A nanobody against a DUF1488 domain protein

The target is a DUF1488 domain-containing protein from Rhodopseudomonas.

Target sequence: MALTSGKFRSYDCDRSVVLFSMMDDDTEIDCAVSTTAMDALEGAARTPANQREPQFMRLRASIEALAAQKFLKSELEGHPAGIILRSIDVRK

Starting nanobody, numbered sequentially like the target: QVQLVESGGGLVQPRGSLRLSCAASGFTFSINSMSWYRQAPGKEREMVSTIRFFIGETNYSDSVKGRFTISRDNAKNTVYLHMNSLKPEDTAVYYCNAKTNSDSPWGQGTQVTVSS

Predicted structure:
């Protein structure tokens, strides 16, 4: 099943993560992408905290494609089940 | 709402190796970091190693640097402590801890005994 775009939710500075969602039909799937994964995606060495939301927005298509790949492989985490993208996921 | 279960403790010879596991369940999106602590009889509990949940940044106490490695399974909410070159002074109960948005749950502890 292909996931479609959901919503940007927030940048969580304390956890160094951007939270967003994707849709599996009518079901909203919780997603997260680490700041280190986003830096790896665009080859950034360091990104200021106030640039994390703009960074997500310019990388969104790539991030969502990676999340969809993990969904197809059933690589979900937590309860309720969600998708987490980390640096290792970008290098593949 | 996060629960932690440790496993992998036991009796091991000096210079031996052992791998501890800490499986996290529940709403793991709330986790900031997961850590290993240890407490030997008659001593205060001390931090051994920490890993940031989302970015994977690791830290080690000086007493274990170069001998212990903390890692995480990409497909599971499980953190490992791979212990090499074990010494009698590593004998302790090892505890897993998670720092979340709202609390800092602990596991039950697993005994590691290094004896000649």
């Amino acid at each position: 099943m292909a996931l479609t775009s959901g919503k940007f939710r927030s940048y969580d500075c304390d956890r160094s993560v951007v939270l967003f969602s994707m849709m599996d039909d009518d079901t909203e799937i919780d997603c997260a992408v680490s700041t280190t994964a986003m830096d790896a995606l665009e080859g950034a060495a360091r990104t200021p905290a106030n640039q994390r939301e703009p960074q997500f927005m310019r990388l969104r298509a790539s991030i969502e494609a990676l999340a969809a790949q993990k969904f197809l492989k059933s690589e979900l985490e937590g309860h309720p089940a969600g998708i987490i993208l980390r640096s290792i996921d970008v290098r593949k | 709402q996060v629960q932690l279960v440790e496993s992998g403790g036991g009796l091991v010879q000096p210079r031996g190796s052992l791998r501890l596991s800490c499986a996290a369940s529940g709403f793991t999106f709330s986790i900031n970091s997961m850590s290993w602590y240890r407490q030997a009889p008659g001593k205060e509990r001390e931090m051994v190693s920490t890993i940031r949940f989302f970015i994977g940044e690791t830290n080690y106490s000086d007493s274990v640097k170069g001998r212990f490695t903390i890692s995480r399974d990409n497909a599971k909410n499980t953190v490992y402590l791979h212990m090499n070159s074990l010494k009698p002074e590593d004998t302790a109960v090892y505890y897993c801890n998670a720092k979340t948005n709202s609390d800092s749950p602990w596991g039950q502890g697993t005994q590691v005994t290094v004896s000649s």

Every structure and binding effect described here is a computational prediction, not a measurement.

Is binding preserved, improved, or reduced by the nanobody mutations R52K and I55S?

Prediction: Greatly reduced. In the starting design, the first incumbent, R52 in CDR2 hydrogen-bonds to the target's S16 and D14 backbone, while I55 rests against target S16 and T36. The variant cannot be placed reliably. Lysine keeps the charge but lacks arginine's spread of hydrogen-bond donors, and serine gives up nonpolar surface; either could matter.

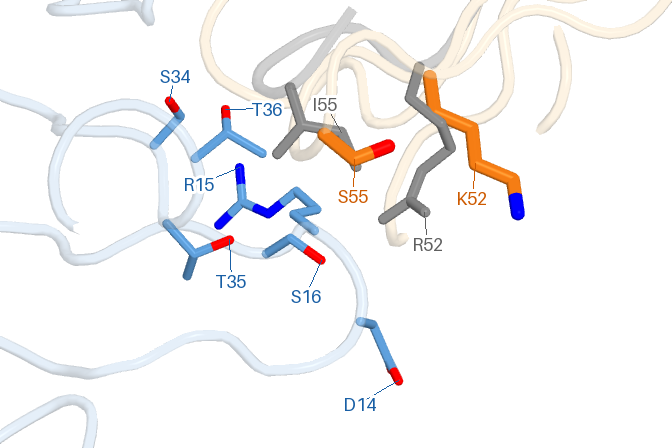
R52K and I55S overlaid on the earlier pose near target D14, S16 and T36, with old side chains gray, new ones orange and target residues blue. These views use one predicted model apiece and draw its polar contacts as dashes; only those that persist from model to model count as bonds in the text.

Could G26S with S30Q weaken the interaction?

Prediction: Yes, it likely weakens it severely. In CDR1, G26 makes a backbone hydrogen bond with the target's H79 backbone, and S30 only grazes target R15. Serine could in principle keep that bond, and with no dependable model of the variant, the loss goes unexplained.

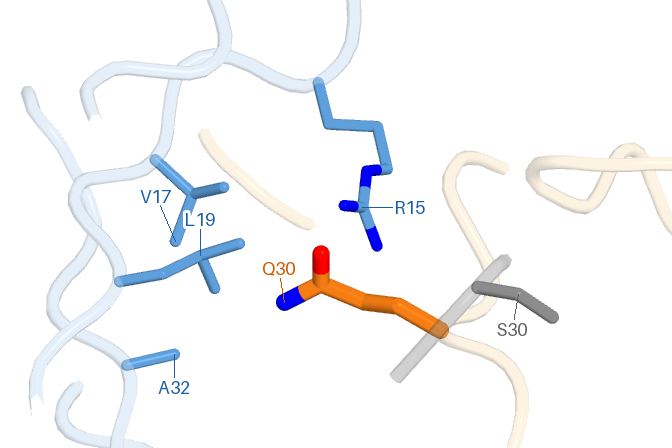
S30Q overlaid on the earlier pose near target R15, V17, L19 and A32.

Is the S30D, I31M variant a stronger binder than the incumbent?

Prediction: No, much weaker. Both CDR1 residues sit at the fringe of the target's R15. An aspartate near arginine might seem attractive, but no credible complex emerges to show a salt bridge, and such faint original contacts do not account for the drop.

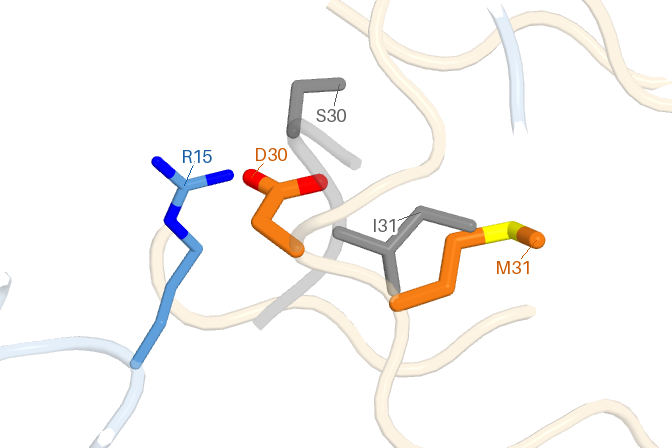
S30D and I31M beside target R15.

How does binding fare with I31Y and F53K?

Prediction: Badly impaired. I31 hardly meets the target, but F53 in CDR2 lies against target I84 and hydrogen-bonds through its backbone to R86. The variant's placement is uncertain. Lysine would bring positive charge near that arginine, a plausible cost, though the bulky tyrosine may contribute.

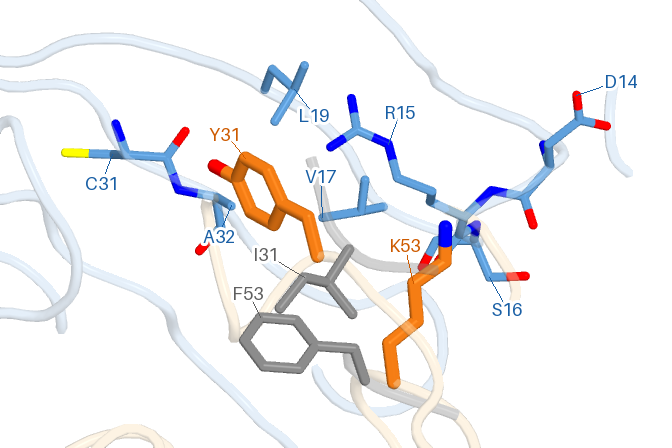
F53K and I31Y overlaid on the earlier pose near target D14, R15, V17 and A32.

Are G26L and F53W likely to strengthen binding?

Prediction: No, they probably weaken it greatly. Leucine adds a side chain where the binder's backbone meets target H79, and tryptophan enlarges the ring beside target I84. The indole may fit poorly, but without a trustworthy structure the two mutations cannot be separated.

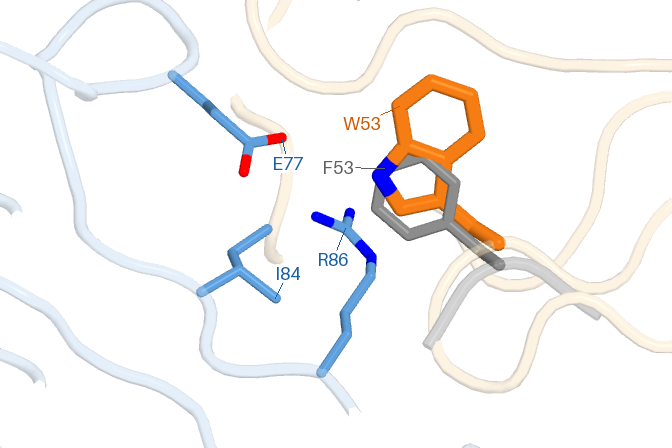
F53W near target E77, I84 and R86.

Do F29R and F53S preserve, improve, or reduce binding?

Prediction: They reduce it sharply. F29 in CDR1 lies across the target's D30, C31, A32, G82 and I84, with its backbone hydrogen-bonded to R15. This step removes both that ring and the one at 53, and no clear binding mode remains. Polar replacements probably cover this largely nonpolar patch poorly.

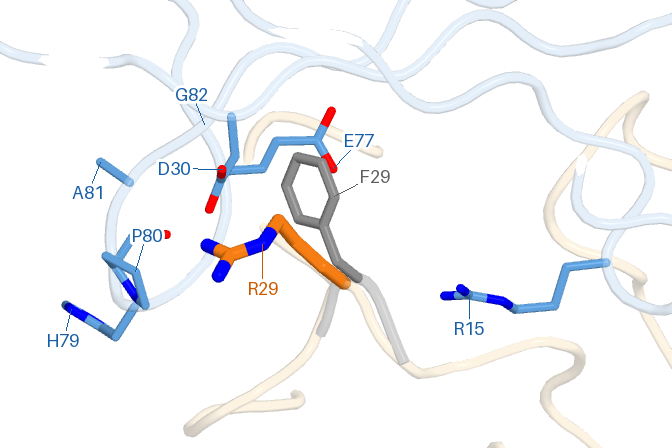
F29R overlaid on the earlier pose near target R15, D30, H79, P80 and G82.

Could F29E with F54W weaken the interaction?

Prediction: Yes, probably by a wide margin. F54 in CDR2 nestles against target R15, V17, A32 and I84, adjoining the surface under F29. The new complex is unresolved. Glutamate would put negative charge near the target's D30, and tryptophan may overfill the space at 54.

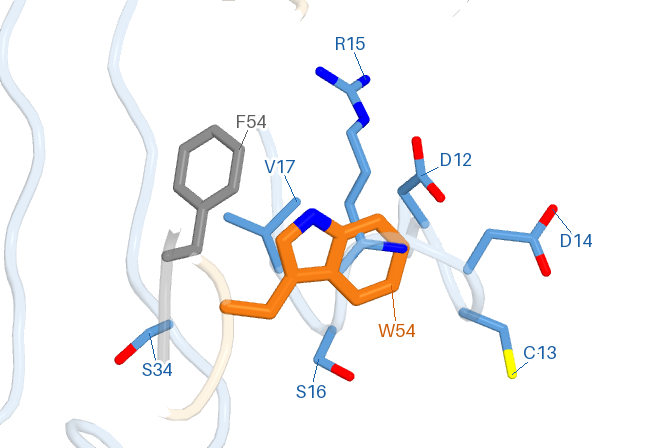
F54W overlaid on the earlier pose near target R15, S16, V17 and S34.

Does the N32S, I55F variant bind more strongly than the incumbent?

Prediction: No, far more weakly. N32 in CDR1 hydrogen-bonds to the target's D14 backbone and leans on R15. No reliable arrangement is found for the variant. Serine may be too short for that bond, while phenylalanine may sit awkwardly where I55 meets target T36.

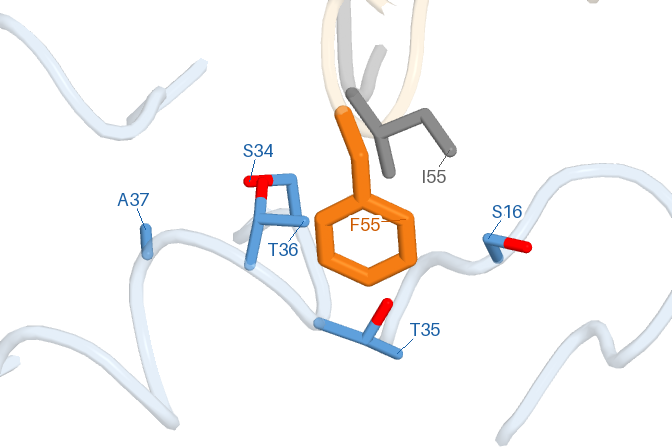
I55F overlaid on the earlier pose near target S16, S34 and T36.

What is the binding outcome of S30G and F54Y?

Prediction: Impaired binding. S30 has little contact to lose, though glycine could loosen CDR1. Tyrosine adds a hydroxyl to the ring near target V17, A32 and I84, where it might lack a hydrogen-bond partner. The modelled complex is too uncertain to confirm either idea.

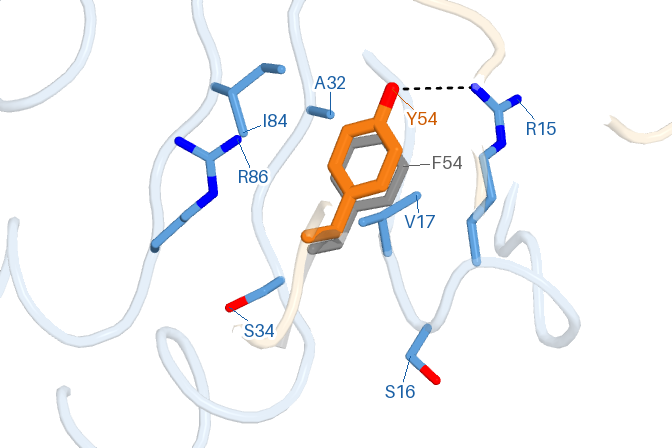
F54Y among target R15, V17, A32 and I84.

Is S30E with I55D likely to strengthen binding?

Prediction: No, it probably weakens it severely. Glutamate enters near target R15, and aspartate replaces the hydrocarbon touching target S16 and T36. The variant finds no convincing position. Stripping water from a carboxylate is costly, which could work against aspartate at 55.

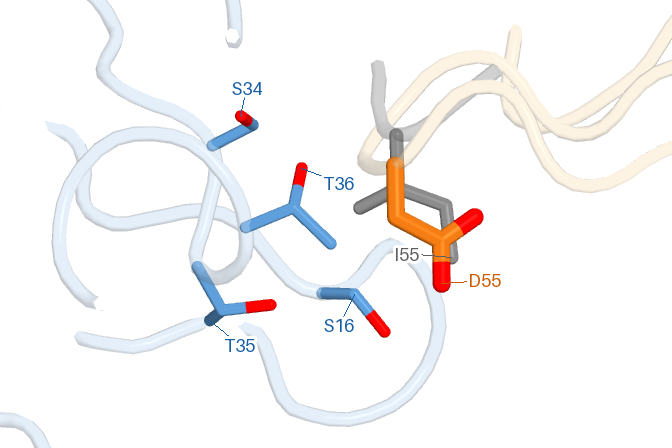
I55D overlaid on the earlier pose near target S16, S34 and T36.

Is binding preserved, improved, or reduced following F29L and N32G?

Prediction: Reduced. Leucine stays nonpolar but offers less surface to the target's D30–A32 strand, and glycine removes the amide that reaches target D14. Both are plausible losses, though the variant's own contacts cannot be trusted. The starting design remains the incumbent.

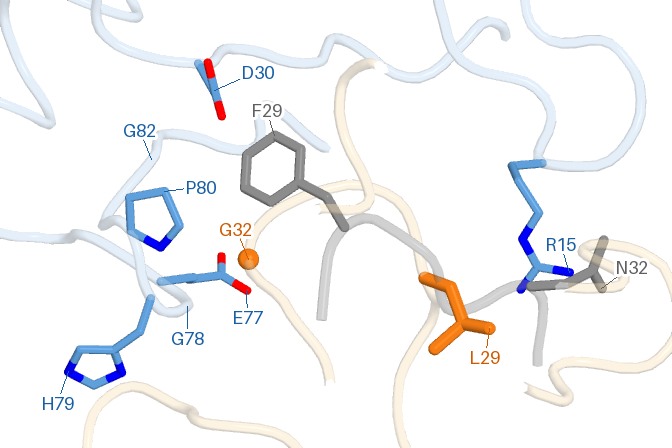
F29L and N32G with target R15, D30, H79, P80 and G82.

Could I31V with N101V weaken the interaction?

Prediction: Unlikely; it should strengthen it. Position 31 still only brushes the target's R15, but position 101 in CDR3 goes from brushing that arginine to packing against it. Valine plausibly suits the hydrocarbon stretch of arginine's side chain, though neither mutation is tested alone. Both pass into the new incumbent.

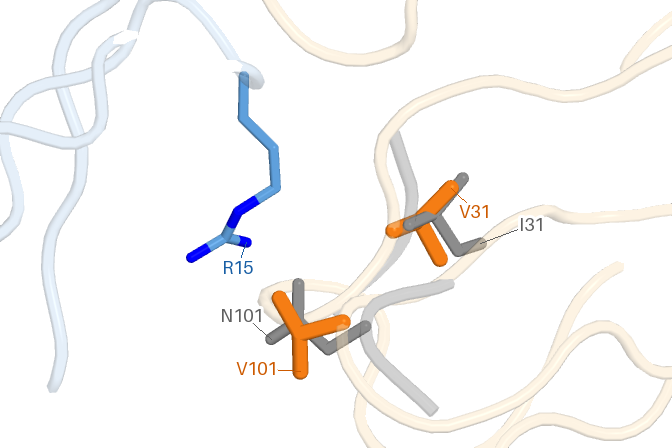
N101V and I31V beside target R15.

Is the F29W, F53Y variant a stronger binder than the incumbent?

Prediction: Yes, stronger. W29 keeps the phenylalanine's contacts, extends to target L19, H79 and P80, and hydrogen-bonds to the P80 backbone. Y53 retains the contacts with target I84 and R86. The binder's T28 takes over from G26 in hydrogen-bonding to target H79, and the F54 backbone gains a bond to target R86.

The indole's broad face and NH donor offer a likely explanation, consistent with the poorer variants carrying arginine, glutamate or leucine at 29, although tyrosine may share the credit. Both mutations are carried forward.

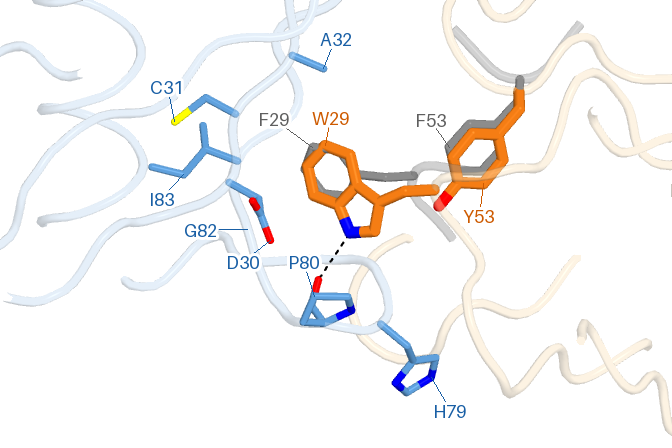
F29W and F53Y with target D30, C31, A32, H79, P80 and G82.

What becomes of binding with T28S and Y53R?

Prediction: It is heavily impaired. T28 in CDR1 packs against target H79 and hydrogen-bonds to its backbone; serine keeps the hydroxyl but loses a methyl. Arginine at 53 would replace a ring with positive charge near target R86, echoing the earlier lysine. No dependable complex settles which matters more.

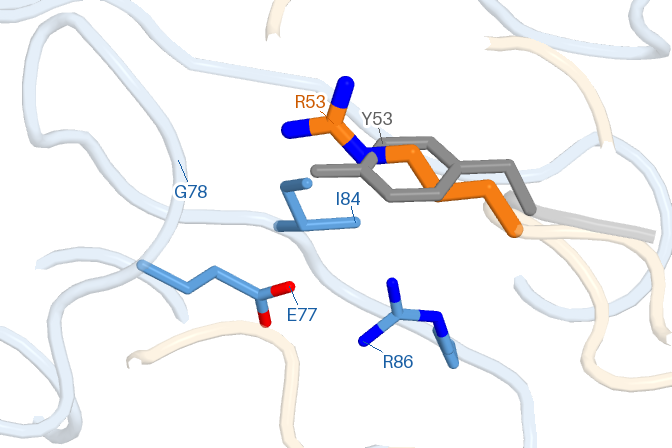
Y53R overlaid on the earlier pose near target E77, G78, I84 and R86.

Are F27T and I55L likely to strengthen binding?

Prediction: No, they probably weaken it greatly. F27 in CDR1 rests on the target's P80, and I55 on its T36. The variant cannot be positioned with confidence. Threonine loses the aromatic face, while leucine moves a branch point, so shape may matter even where nonpolar character survives.

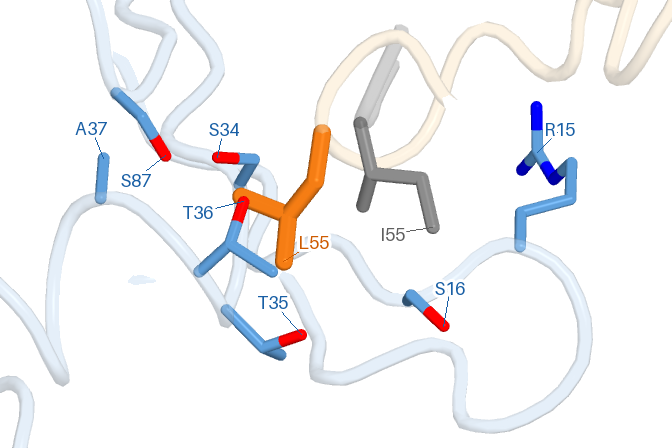
I55L overlaid on the earlier pose near target S16, S34 and T36.

Do G26L and V31I preserve, improve, or reduce binding?

Prediction: They improve it. Before and after, position 26 only skims target H79 and position 31 only skims target R15. The changes lie elsewhere: binder F27 trades packing on P80 for a backbone hydrogen bond with H79, and framework R72 packs against target R86. Binder W29 loses its contact with H79, as does Y53 with I84.

A subtle shift of CDR1 may be responsible. G26L also appears in the much poorer F53W variant, so its value may depend on its company. This design becomes the incumbent, with the original I31 restored.

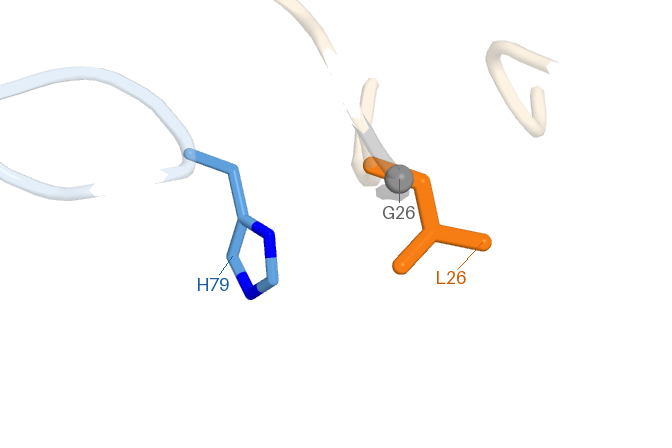
G26L beside target H79.

Could L26G with I55F weaken the interaction?

Prediction: Yes, it likely weakens it severely. F55 touches target S16 and S34 as well as the T36 that isoleucine contacts, and G26 stays marginal to H79. However, binder F27 swaps its H79 bond for P80 packing again, W29 leaves target L19, and R72 stops packing on target R86.

Because earlier incumbents tolerate G26, suspicion falls on phenylalanine, though it is not isolated. Touching more of the target need not mean fitting it better.

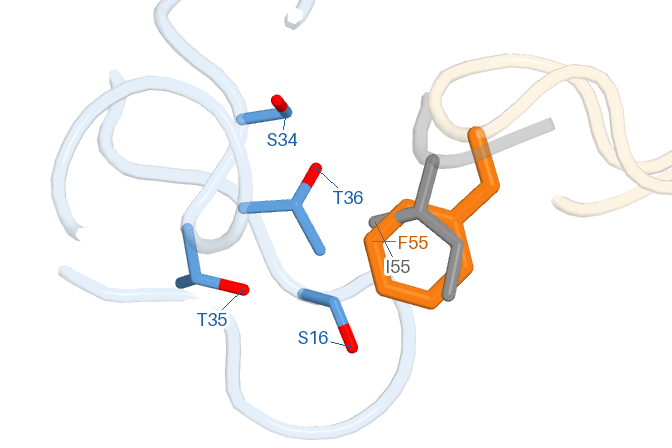
I55F near target S16, S34, T35 and T36.

Is the T28R, R52A variant a stronger binder than the incumbent?

Prediction: No, much weaker. T28 hydrogen-bonds to the target's H79 backbone, and R52 to its D14 backbone. Alanine cannot make the latter bond, and a long arginine is a poor mimic of threonine's short reach. These remain inferences, since the variant has no reliable placement.

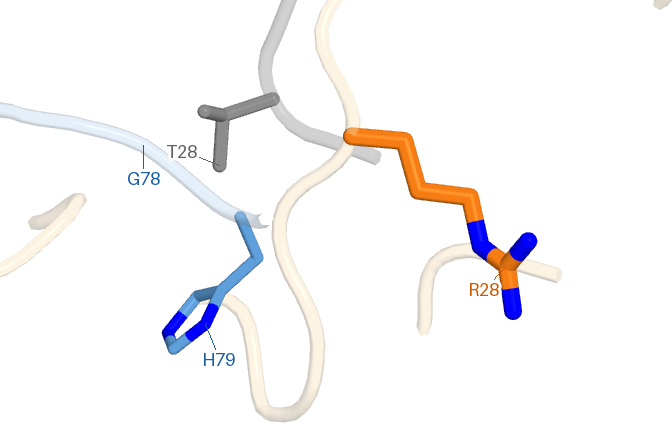
T28R near target G78 and H79.

The best design overall comes from the G26L, V31I step. It differs from the start by G26L, F29W, F53Y and N101V, and is predicted to bind far better, with a confidently modelled interface.

Final nanobody: QVQLVESGGGLVQPRGSLRLSCAASLFTWSINSMSWYRQAPGKEREMVSTIRYFIGETNYSDSVKGRFTISRDNAKNTVYLHMNSLKPEDTAVYYCNAKTVSDSPWGQGTQVTVSS

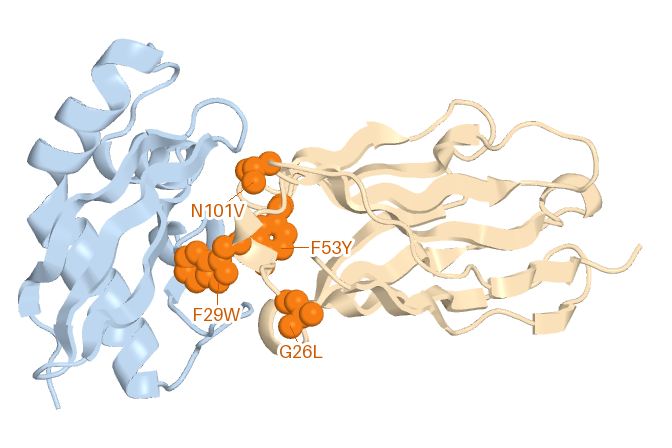
The final complex, with the target pale blue, the binder pale orange and side chains that differ from the start as orange spheres.

What, then, does this target want? The predictions favor aromatic cover over its strand surface: binder W29 across target L19, D30–A32 and I84, with a hydrogen bond to P80, and binder F54 against target R15, V17, A32 and I84. At 53 they favor tyrosine or phenylalanine, with the backbone bonded to target R86.

Around this core, they favor hydrogen bonds to the target's backbone, from binder F27 and T28 to H79 and from N32 and R52 to D14. Compact, branched nonpolar side chains suit the edges, with binder I55 on target T36 and V101 on target R15, and L26 accompanies the best fit. The framework helps too: binder N74 hydrogen-bonds to target R86, and binder N77 to the G78 backbone.

The predictions disfavor variants with charged or smaller residues at 29 and 53, enlarged rings at 54, or replacements at 28, 30, 32, 52 and 55. Since every step pairs two mutations, these cautions are firmer for the combinations than for any single position.